# Mutations in a minibinder against an asparagus SKP1 dimerisation domain protein

Target sequence: MLRTKDNKLVEMEEGAAKLSGVLRRQIEEGFVGVAIPVDVKKKTLKRVRVYCDVHSPWAAWCEEVKKGFDDELAETFSFDIRFFMFQAAICLEITGLVDLLGETLAAKMSGKSVDELLTMIKEDNELTPEEEEQVIKDLQRIVG

Starting binder sequence: PSAREIVDELSDKLAEAIKNDGDLDEIEAQLKEQVKKAGRLERRIMTLLLPIIIIVRRERRAR

Predicted starting complex, target first:
């Protein structure tokens, strides 16, 4: 059982949870509390859980199903959904998901302007206009 | 050091490494570590820098 950033509960199979370096360490250290806290919103965590369930060593999914799910991540989800999944995967240390989403995001970001990138990540717009301006400035330093 | 200072430092290091064909591996590792610790705004920008590193690596391989 996981407790999300927005204080909600998400169930996760132990085998799937062990794909996360963070959760694996807590399980192996004998964490037995009611819920393991994670700094990820419920909506994003549920999507990450699907990846972990599909790729769990305890799952009996065929390669076609796994490829189909990975293709959906690469082809179908919006940029902002992938972005927040990527952030969650980094925070949870889910290396396979970090690699998959990093390559996918890189392909989508190639050739994009700073304004296009900012628009792509606004699904849960929790940034003030001042914070958005700072993100634009930070990106322009790098992308140019 | 504040999260803002960390963003500035890593961004400057990344910009220099891109310009000078410098090493990206340590910058990538530091970004991943700092994303876990950062507040909402700085976390977002550092998360975006990681795919940029991947783009740069692809461009270097294509040369």
């Amino acid at each position: 059982m996981l407790r999300t950033k927005d204080n909600k509960l998400v169930e996760m199979e132990e085998g799937a949870a062990k794909l996360s370096g963070v959760l694996r360490r807590q399980i192996e250290e004998g964490f037995v509390g009611v819920a393991i806290p994670v700094d990820v919103k419920k909506k994003t965590l549920k999507r990450v859980r699907v990846y972990c369930d599909v790729h769990s060593p305890w799952a009996a999914w065929c390669e076609e199903v796994k490829k189909g799910f990975d293709d959906e991540l690469a082809e179908t989800f919006s940029f902002d959904i992938r972005f927040f999944m990527f952030q969650a995967a980094i925070c949870l240390e889910i290396t396979g998901l970090v690699d998959l989403l990093g390559e996918t995001l890189a392909a989508k970001m190639s050739g994009k302007s700073v304004d296009e990138l900012l628009t792509m990540i606004k699904e849960d717009n929790e940034l003030t206009p001042e914070e958005e301006e700072q993100v634009i400035k930070d990106l322009q330093r790098i992308v140019g | 050091p504040s999260a803002r200072e960390i963003v500035d430092e890593l961004s400057d290091k990344l910009a220099e490494a891109i310009k000078n064909d410098g090493d990206l591996d340590e910058i990538e590792a530091q970004l991943k570590e700092q994303v876990k610790k950062a507040g909402r705004l700085e976390r977002r920008i550092m998360t975006l820098l990681l795919p940029i590193i991947i783009i740069v690596r692809r461009e270097r391989r294509a040369r």

The target is an SKP1 component dimerisation domain-containing protein from Asparagus officinalis. The site is largely helical, with a hydrophobic surface that includes target Phe83, Phe86, Leu105, Met109, Ile121, Leu139 and Ile142, bordered by charged residues. The 63-residue binder lays its third helix along this surface, while its first helix meets target Asp138 and Arg141 and its second meets target Ile90 and Glu93.

All structures and binding effects described here are computed, and would need testing by experiment.

Each mutant is made from the baseline, the best design so far, and compared with it. Residues numbered above 63 belong to the target; the rest belong to the binder unless marked as the target's.

## Arg44 to Ile and Pro51 to Leu

In the third helix, Ile replaces Arg44, which lies against target Phe83, Phe84 and Leu127. Leu replaces Pro51, which touches Phe86, Leu105, Ala106 and Met109. Predicted binding is improved, and this mutant becomes the baseline.

Ile44 retains only Phe83, while Leu51 trades Ala106 for Phe83 and Gly102. Leucine probably fills this hydrophobic site better, and it restores the backbone NH that proline denies a helix. The two mutations' contributions cannot be separated.

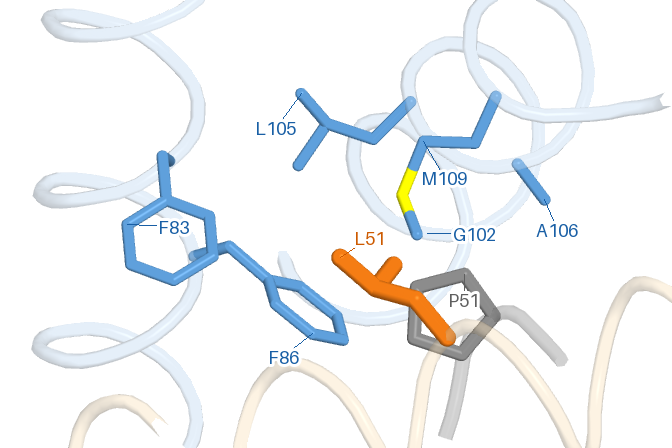
Pro51 to Leu near target Phe83, Phe86, Leu105 and Met109, with the old side chain gray, the new one orange and target residues blue. Dashes in these pictures mark polar contacts in a single prediction; the text follows the consensus of the predictions, so the two can differ.

## Ser11 to Glu, Lys36 to Asn and Leu41 to Glu

Glutamates replace Ser11, beside target Arg141, and Leu41, against Glu131. Lys36, which forms a salt bridge with Glu93, becomes Asn. The mutant comes out behind in the prediction and is set aside.

Glu11 pairs with Arg141 but approaches Asp138, and Glu41 sits beside Glu131. Asn36 exchanges the salt bridge for a hydrogen bond to the Cys91 backbone. Repulsion from the acidic target residues may outweigh the new bonds.

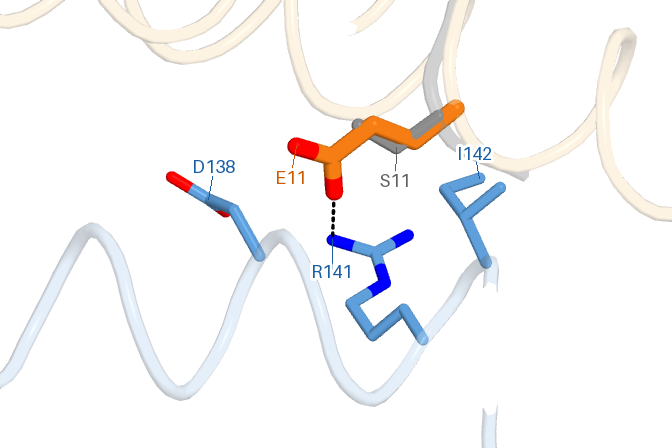
Ser11 to Glu beside target Asp138, Arg141 and Ile142.

## Lys36 to Ile and Leu51 to Tyr

Lys36, the partner of target Glu93, becomes Ile. Leu51, nestled among Phe83, Phe86, Leu105 and Met109, becomes Tyr. Computed binding goes down sharply, and the baseline stands.

The binder cannot be placed reliably, so its new contacts are unknown. One possibility is that tyrosine is too large and polar for the space that leucine occupies.

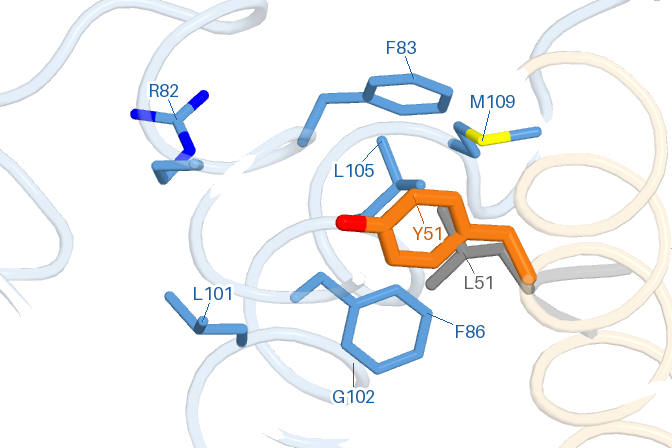
Leu51 to Tyr among target Phe83, Phe86, Leu105 and Met109.

## Ala15 to Lys, Arg40 to His and Leu48 to Phe

Ala15, which grazes target Arg141 and Ile142, becomes Lys. Arg40, bonded to Glu131 and the Glu126 backbone, becomes His. Leu48, against Phe83, Ile121 and Leu139, becomes Phe. The mutant comes out ahead in the prediction, and all three mutations are carried forward.

Phe48 keeps leucine's partners and also reaches Met109, Leu117 and Val135, suggesting a pocket that leucine underfills. Lys15 and His40 hydrogen-bond to the backbones of Arg141 and Asn125, respectively, and may also contribute.

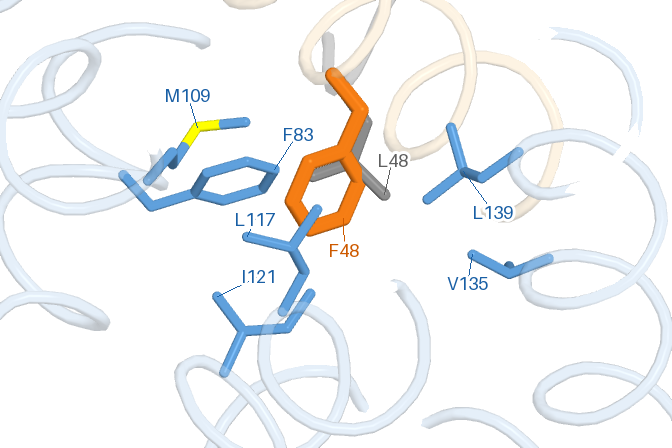
Leu48 to Phe among target Phe83, Met109, Leu117, Ile121, Val135 and Leu139.

## Lys15 to Arg and Lys36 to Gln

Arg replaces Lys15, which bonds to the target Arg141 backbone, and Gln replaces Lys36, which pairs with Glu93 but lies near target Arg25. Predicted binding is essentially unchanged, and neither mutation is kept.

Arg15 loses the backbone bond. Gln36 hydrogen-bonds to Glu93 and removes a positive charge near target Arg25, which may compensate for the missing salt bridge.

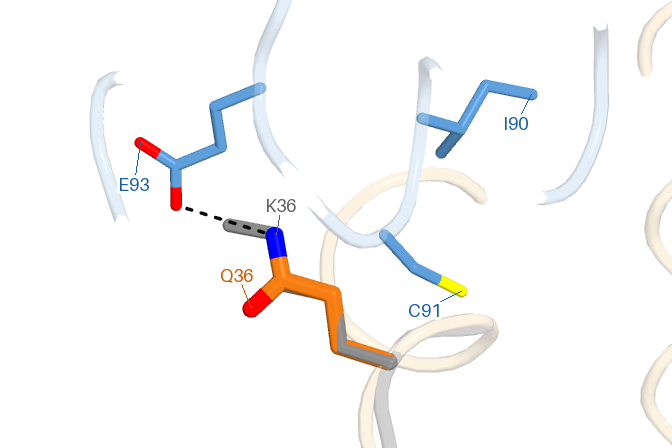
Lys36 to Gln beside target Ile90, Cys91 and Glu93.

## Ser11 to Val and Ile18 to Val

Valines replace two first-helix residues: Ser11, which touches target Ile142, and Ile18, which only brushes it. The mutant is about level in the prediction, so the baseline remains.

Val11 rests against Arg141 and Ile142, but Lys15 loses its backbone bond and Leu49 its contact with Ile142. These gains and losses may cancel.

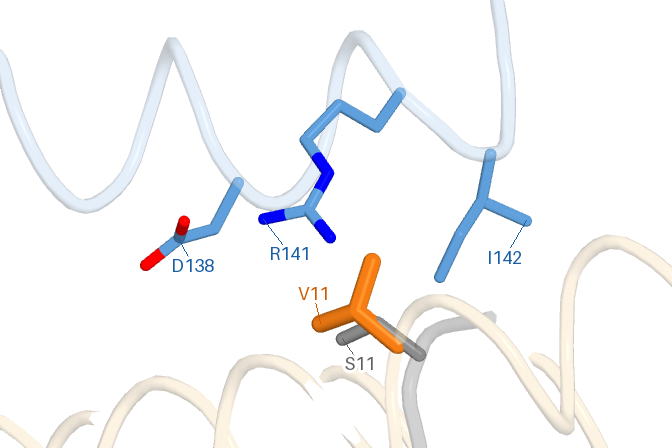
Ser11 to Val beside target Asp138, Arg141 and Ile142.

## Leu41 to Asn, Thr47 to Ser and Arg58 to Asp

Leu41, against target Leu127 and Glu131, becomes Asn. Thr47, which touches Phe83 and Phe86 and hydrogen-bonds to Gln87, becomes Ser. Arg58, paired with Glu103, becomes Asp. The combination is predicted to impair binding and is dropped.

Asn41 and Ser47 keep the old partners, with Asn41 adding a hydrogen bond to Glu131, but Asp58 makes no lasting contact. The lost salt bridge is a plausible cost, as is the smaller nonpolar surface at 41 and 47.

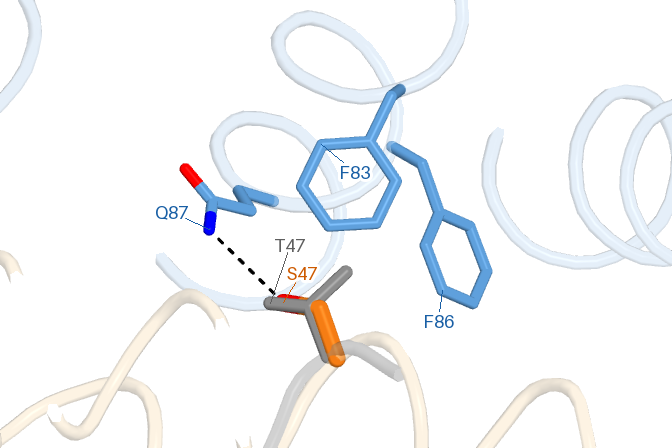
Thr47 to Ser beside target Phe83, Phe86 and Gln87.

## Lys15 to Met, Lys36 to Val and Phe48 to Leu

Met replaces Lys15 at the target Arg141 backbone, Val replaces Lys36 at Glu93, and Phe48 reverts to Leu in its hydrophobic pocket. This mutant is inferior by the score and is not adopted.

Met15 lies against Arg141 and Ile142, and Val36 against Cys91, without the lysines' polar bonds. Leu48 reaches only Phe83 and Leu139. The result fits a preference for the larger ring at 48 without isolating it.

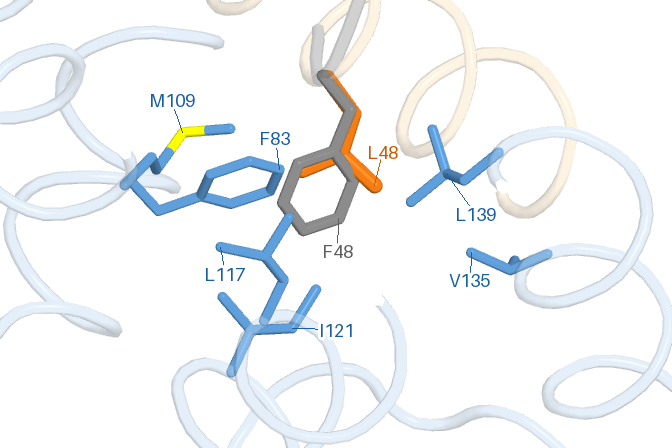
Phe48 to Leu among target Phe83, Met109, Ile121 and Leu139.

## Ala3 to Ser, Ser11 to Gly and Leu49 to Ile

Ala3, with no consistent target contact, becomes Ser. Ser11 and Leu49, both against target Ile142, become Gly and Ile, respectively. Computed binding goes up, making this the new baseline.

Ser3 stays off the interface, Gly11 hardly reaches Ile142, and Ile49 maintains that contact. Leu14 now meets Ile142, Ile52 shifts from Ile142 to Val143, and His40 touches Glu126. Subtle repacking may be responsible, but the contacts offer no clear explanation.

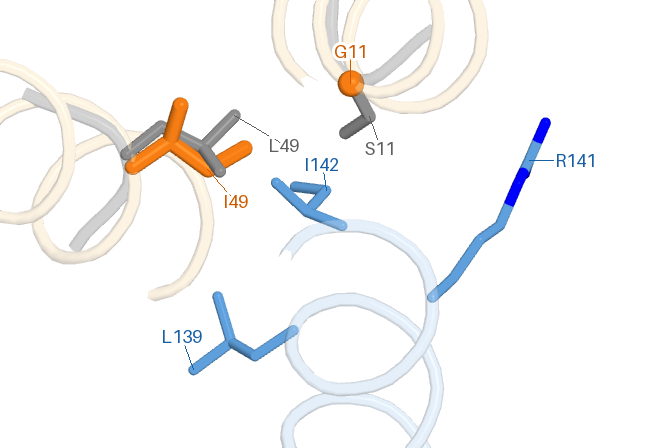
Leu49 to Ile and Ser11 to Gly near target Leu139, Arg141 and Ile142.

## Glu33 to Asp, Ile44 to Asp and Glu59 to Asp

Aspartates replace Glu33, near target Glu93; Ile44, against Phe83, Phe84, Asn125 and Leu127; and Glu59, which skims Ser110. Predicted binding is reduced, and the baseline holds.

Asp33 and Asp59 have no stable partners. Asp44 hydrogen-bonds to Gln87 but gives up isoleucine's packing. A carboxylate beside this nonpolar patch is the likeliest penalty, since it is costly to remove from water.

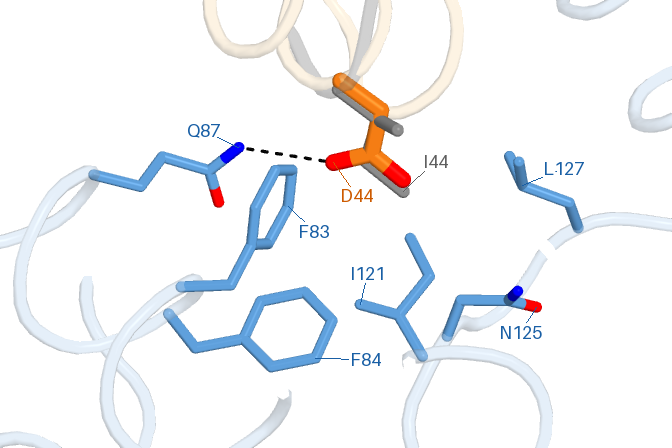
Ile44 to Asp near target Phe83, Phe84, Gln87 and Leu127.

## Arg43 to Gln and Ile52 to Ala

Arg43, which forms a salt bridge with target Asp39 and leans on Gln87 and Cys91, becomes Gln. Ile52, against Val143, becomes Ala. The pair comes out behind in the prediction and is discarded.

Gln43 hydrogen-bonds to target Lys5 and target Asp39 but lacks arginine's charge and packing, while Ala52 scarcely reaches Val143. Either loss could account for the decline.

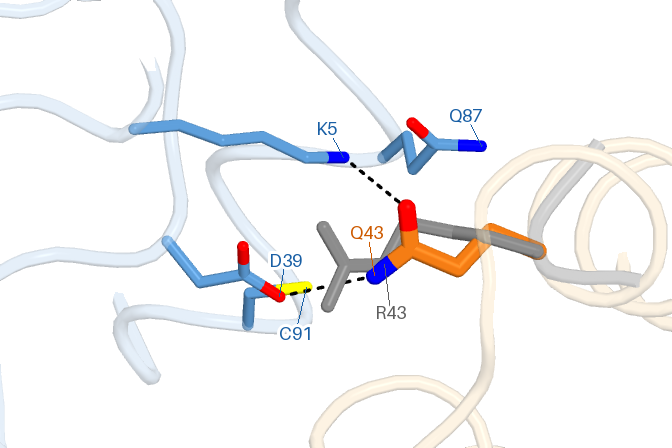
Arg43 to Gln near target Lys5, Asp39, Gln87 and Cys91.

## His40 to Val, Ile54 to Arg and Arg58 to Tyr

Val replaces His40, which bonds to the target Asn125 backbone. Arg replaces Ile54, which covers Gly102 and Ala106, and Tyr replaces Arg58, the partner of Glu103. Computed binding goes down, so none is retained.

Val40 and Tyr58 make little or no contact. Arg54 finds a salt bridge with Asp99 but leaves Ala106, and the new pairing apparently cannot repay the combined losses.

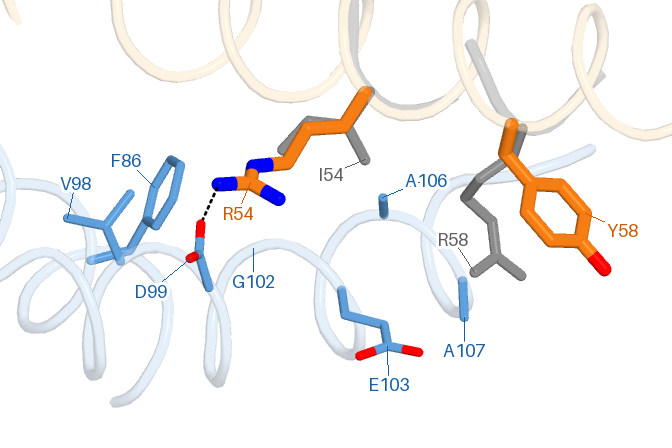
Ile54 to Arg and Arg58 to Tyr near target Asp99, Gly102, Glu103 and Ala106.

## Leu41 to Tyr, Thr47 to Ser and Ile54 to Val

Leu41, on target Leu127 and Glu131, becomes Tyr. Thr47, on Phe83 and Phe86, becomes Ser, and Ile54, on Gly102 and Ala106, becomes Val. By the score the mutant is inferior, leaving the baseline in place.

Tyr41 hydrogen-bonds to Asp138 and the Val135 backbone, and Val54 adds Glu103. However, Ser47 loses Phe86 and Phe48 loses Val135. The added polar bonds may come at the expense of central packing.

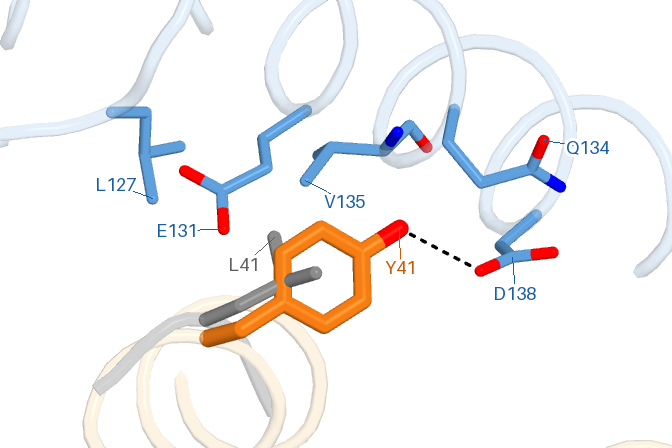
Leu41 to Tyr near target Leu127, Glu131, Val135 and Asp138.

## Phe48 to Arg and Ile52 to Val

Arg replaces Phe48 among target Phe83, Met109, Leu117, Ile121, Val135 and Leu139, and Val replaces Ile52 against Val143. Predicted binding is greatly reduced, and the mutant is set aside.

Val52 still touches Val143. Arg48 reaches Glu132 to form a salt bridge but loses Met109 and Leu117. Burying a charged side chain among hydrophobic residues probably costs much more than the bridge returns.

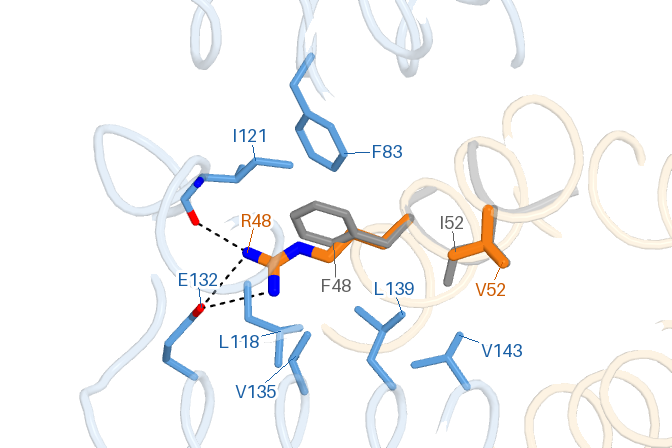
Phe48 to Arg and Ile52 to Val near target Phe83, Ile121, Glu132 and Val143.

## Asp8 to Met, Leu41 to Tyr and Phe48 to Met

Methionines replace Asp8, paired with target Arg141, and Phe48, in the pocket beside Phe83. Leu41, against Leu127 and Glu131, becomes Tyr. The mutant falls far behind in the prediction and is not kept.

Met8 touches Asp138 and Arg141 without a salt bridge, and Tyr41 repeats its earlier hydrogen bonds. Met48 misses Met109 and Val135. A flexible chain may substitute poorly for the ring, although the other mutations could share the cost.

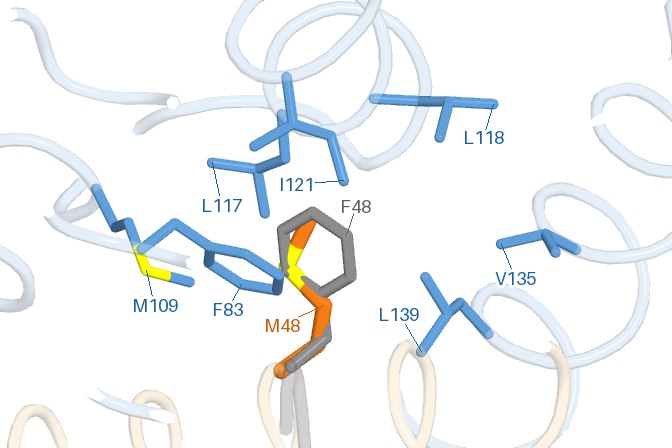
Phe48 to Met among target Phe83, Met109, Leu117, Val135 and Leu139.

## Lys32 to Ile and His40 to Arg

Lys32, lying on target Ile90, becomes Ile. His40, which touches Glu126 and bonds to the Asn125 backbone, returns to Arg. Together they are predicted to impair binding, and the baseline stays.

Arg40 recovers its bonds to Glu131 and the Glu126 backbone. Ile32 only grazes Ile90, and Lys36 loses Cys91, so looser contact along the second helix may offset the regained salt bridge.

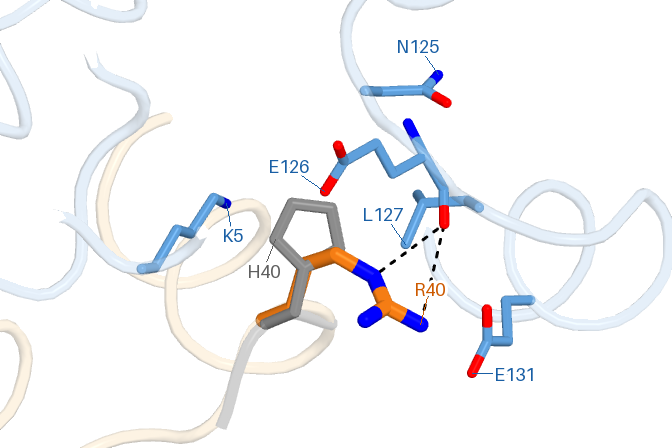
His40 to Arg near target Asn125, Glu126, Leu127 and Glu131.

## His40 to Thr, Arg43 to Asn and Leu50 to Ser

Thr replaces His40 at the target Asn125 backbone, and Asn replaces Arg43, the partner of target Asp39. Leu50, in marginal contact with Phe86 and Ile90, becomes Ser. Computed binding goes down steeply, and all three are dropped.

Thr40 bonds to target Lys5 instead, and Ser50 touches Phe86. Asn43 keeps a backbone hydrogen bond with Gln87 but loses the salt bridge and packing. Those losses may be compounded by a less stable helix, as all three new residues are weak helix formers.

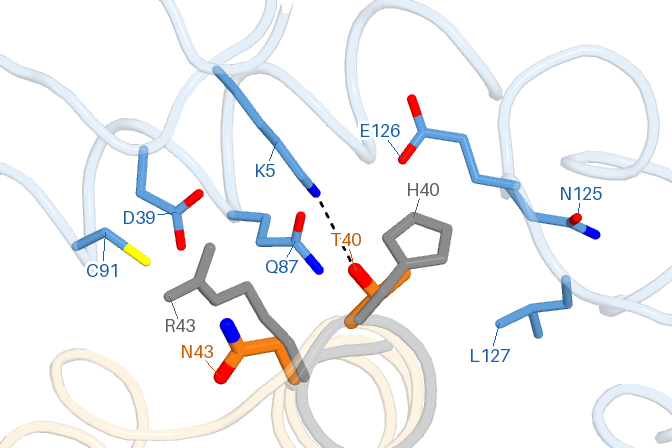
Arg43 to Asn and His40 to Thr near target Lys5, Asp39, Gln87 and Asn125.

## Lys36 to Pro, Ile44 to Leu and Ile45 to Val

Lys36, paired with target Glu93, becomes Pro. Ile44, on the patch around Phe83 and Phe84, becomes Leu, and Ile45, against Val135 and Asp138, becomes Val. Predicted binding is reduced, so the baseline is retained.

Leu44 exchanges Phe84 for Ile121, and Val45 keeps its partners. Pro36 loses the salt bridge and may distort the second helix, though the two conservative mutations could also matter.

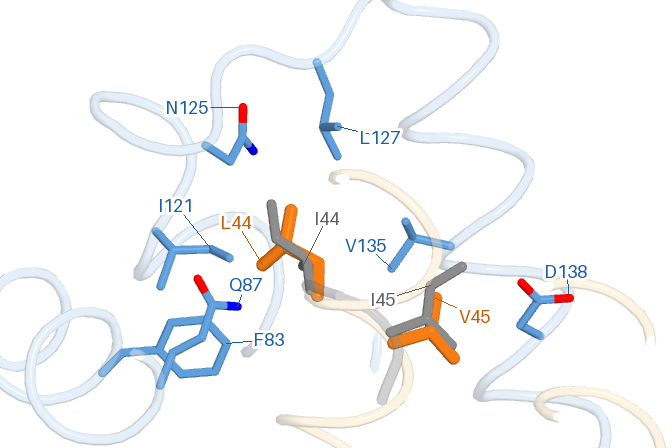
Ile44 to Leu and Ile45 to Val near target Phe83, Ile121, Val135 and Asp138.

## Arg43 to Glu, Leu51 to Phe and Ile55 to Tyr

Glu replaces Arg43 opposite target Asp39. Phe replaces Leu51 among Phe83, Phe86, Leu105 and Met109, and Tyr replaces Ile55 on Ala106 and Met109. The mutant is far inferior by the score and is not carried forward.

Glu43 loses the salt bridge. Phe51 keeps leucine's partners and Tyr55 adds Ser110, but Phe48 loses Met109 and Val135. The larger rings may hinder the seating of Phe48, on top of the charge reversal.

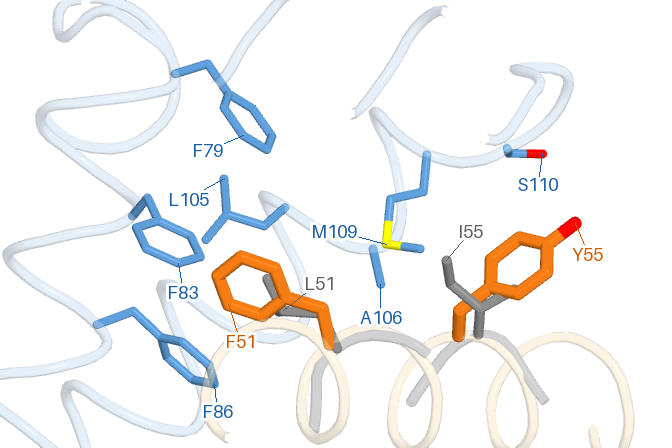
Leu51 to Phe and Ile55 to Tyr near target Phe83, Phe86, Met109 and Ser110.

## The final design

The best design overall is: PSSREIVDELGDKLKEAIKNDGDLDEIEAQLKEQVKKAGHLERIIMTFILLIIIIVRRERRAR

It carries Ala3 to Ser, Ser11 to Gly, Ala15 to Lys, Arg40 to His, Arg44 to Ile, Leu48 to Phe, Leu49 to Ile and Pro51 to Leu. Its predicted binding is greatly improved over the starting design, and its interface is modelled with confidence.

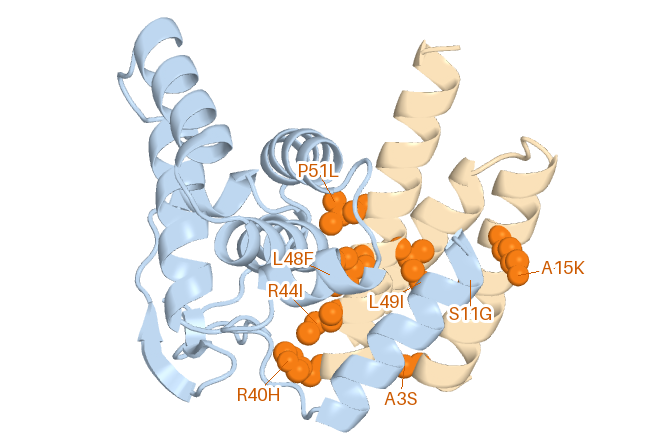
The final complex, with the target pale blue, the binder pale orange and side chains that differ from the start as orange spheres.

## What the predictions favor

The predictions favor a hydrophobic face on the binder's third helix, centered on target Phe83. Every mutant combines mutations, so preferences at single positions are inferred. Position 48 appears best served by Phe rather than Leu, Met or Arg. Position 51 suits Leu, with both aromatic replacements occurring in mutants that fall far behind. Position 44 suits Ile, and Thr47 combines packing with a hydrogen bond to Gln87. Isoleucines at 45, 49, 52, 54 and 55 extend the face.

Around it, the favored design pairs binder Arg43 with target Asp39, Arg58 with Glu103, Arg4 with Asp138, and Asp8 and Asp12 with Arg141. His40 bonds to the target backbone, and position 36 appears to accept Lys or Gln, both of which reach Glu93.

The predictions argue against charges in the hydrophobic center, additional acidic residues beside target Glu131 and Asp138, and shortening or reversing the charge of binder Arg43 and Arg58. New hydrogen bonds and salt bridges appear in many inferior mutants, so they seem a poor trade for well-fitted hydrophobic packing.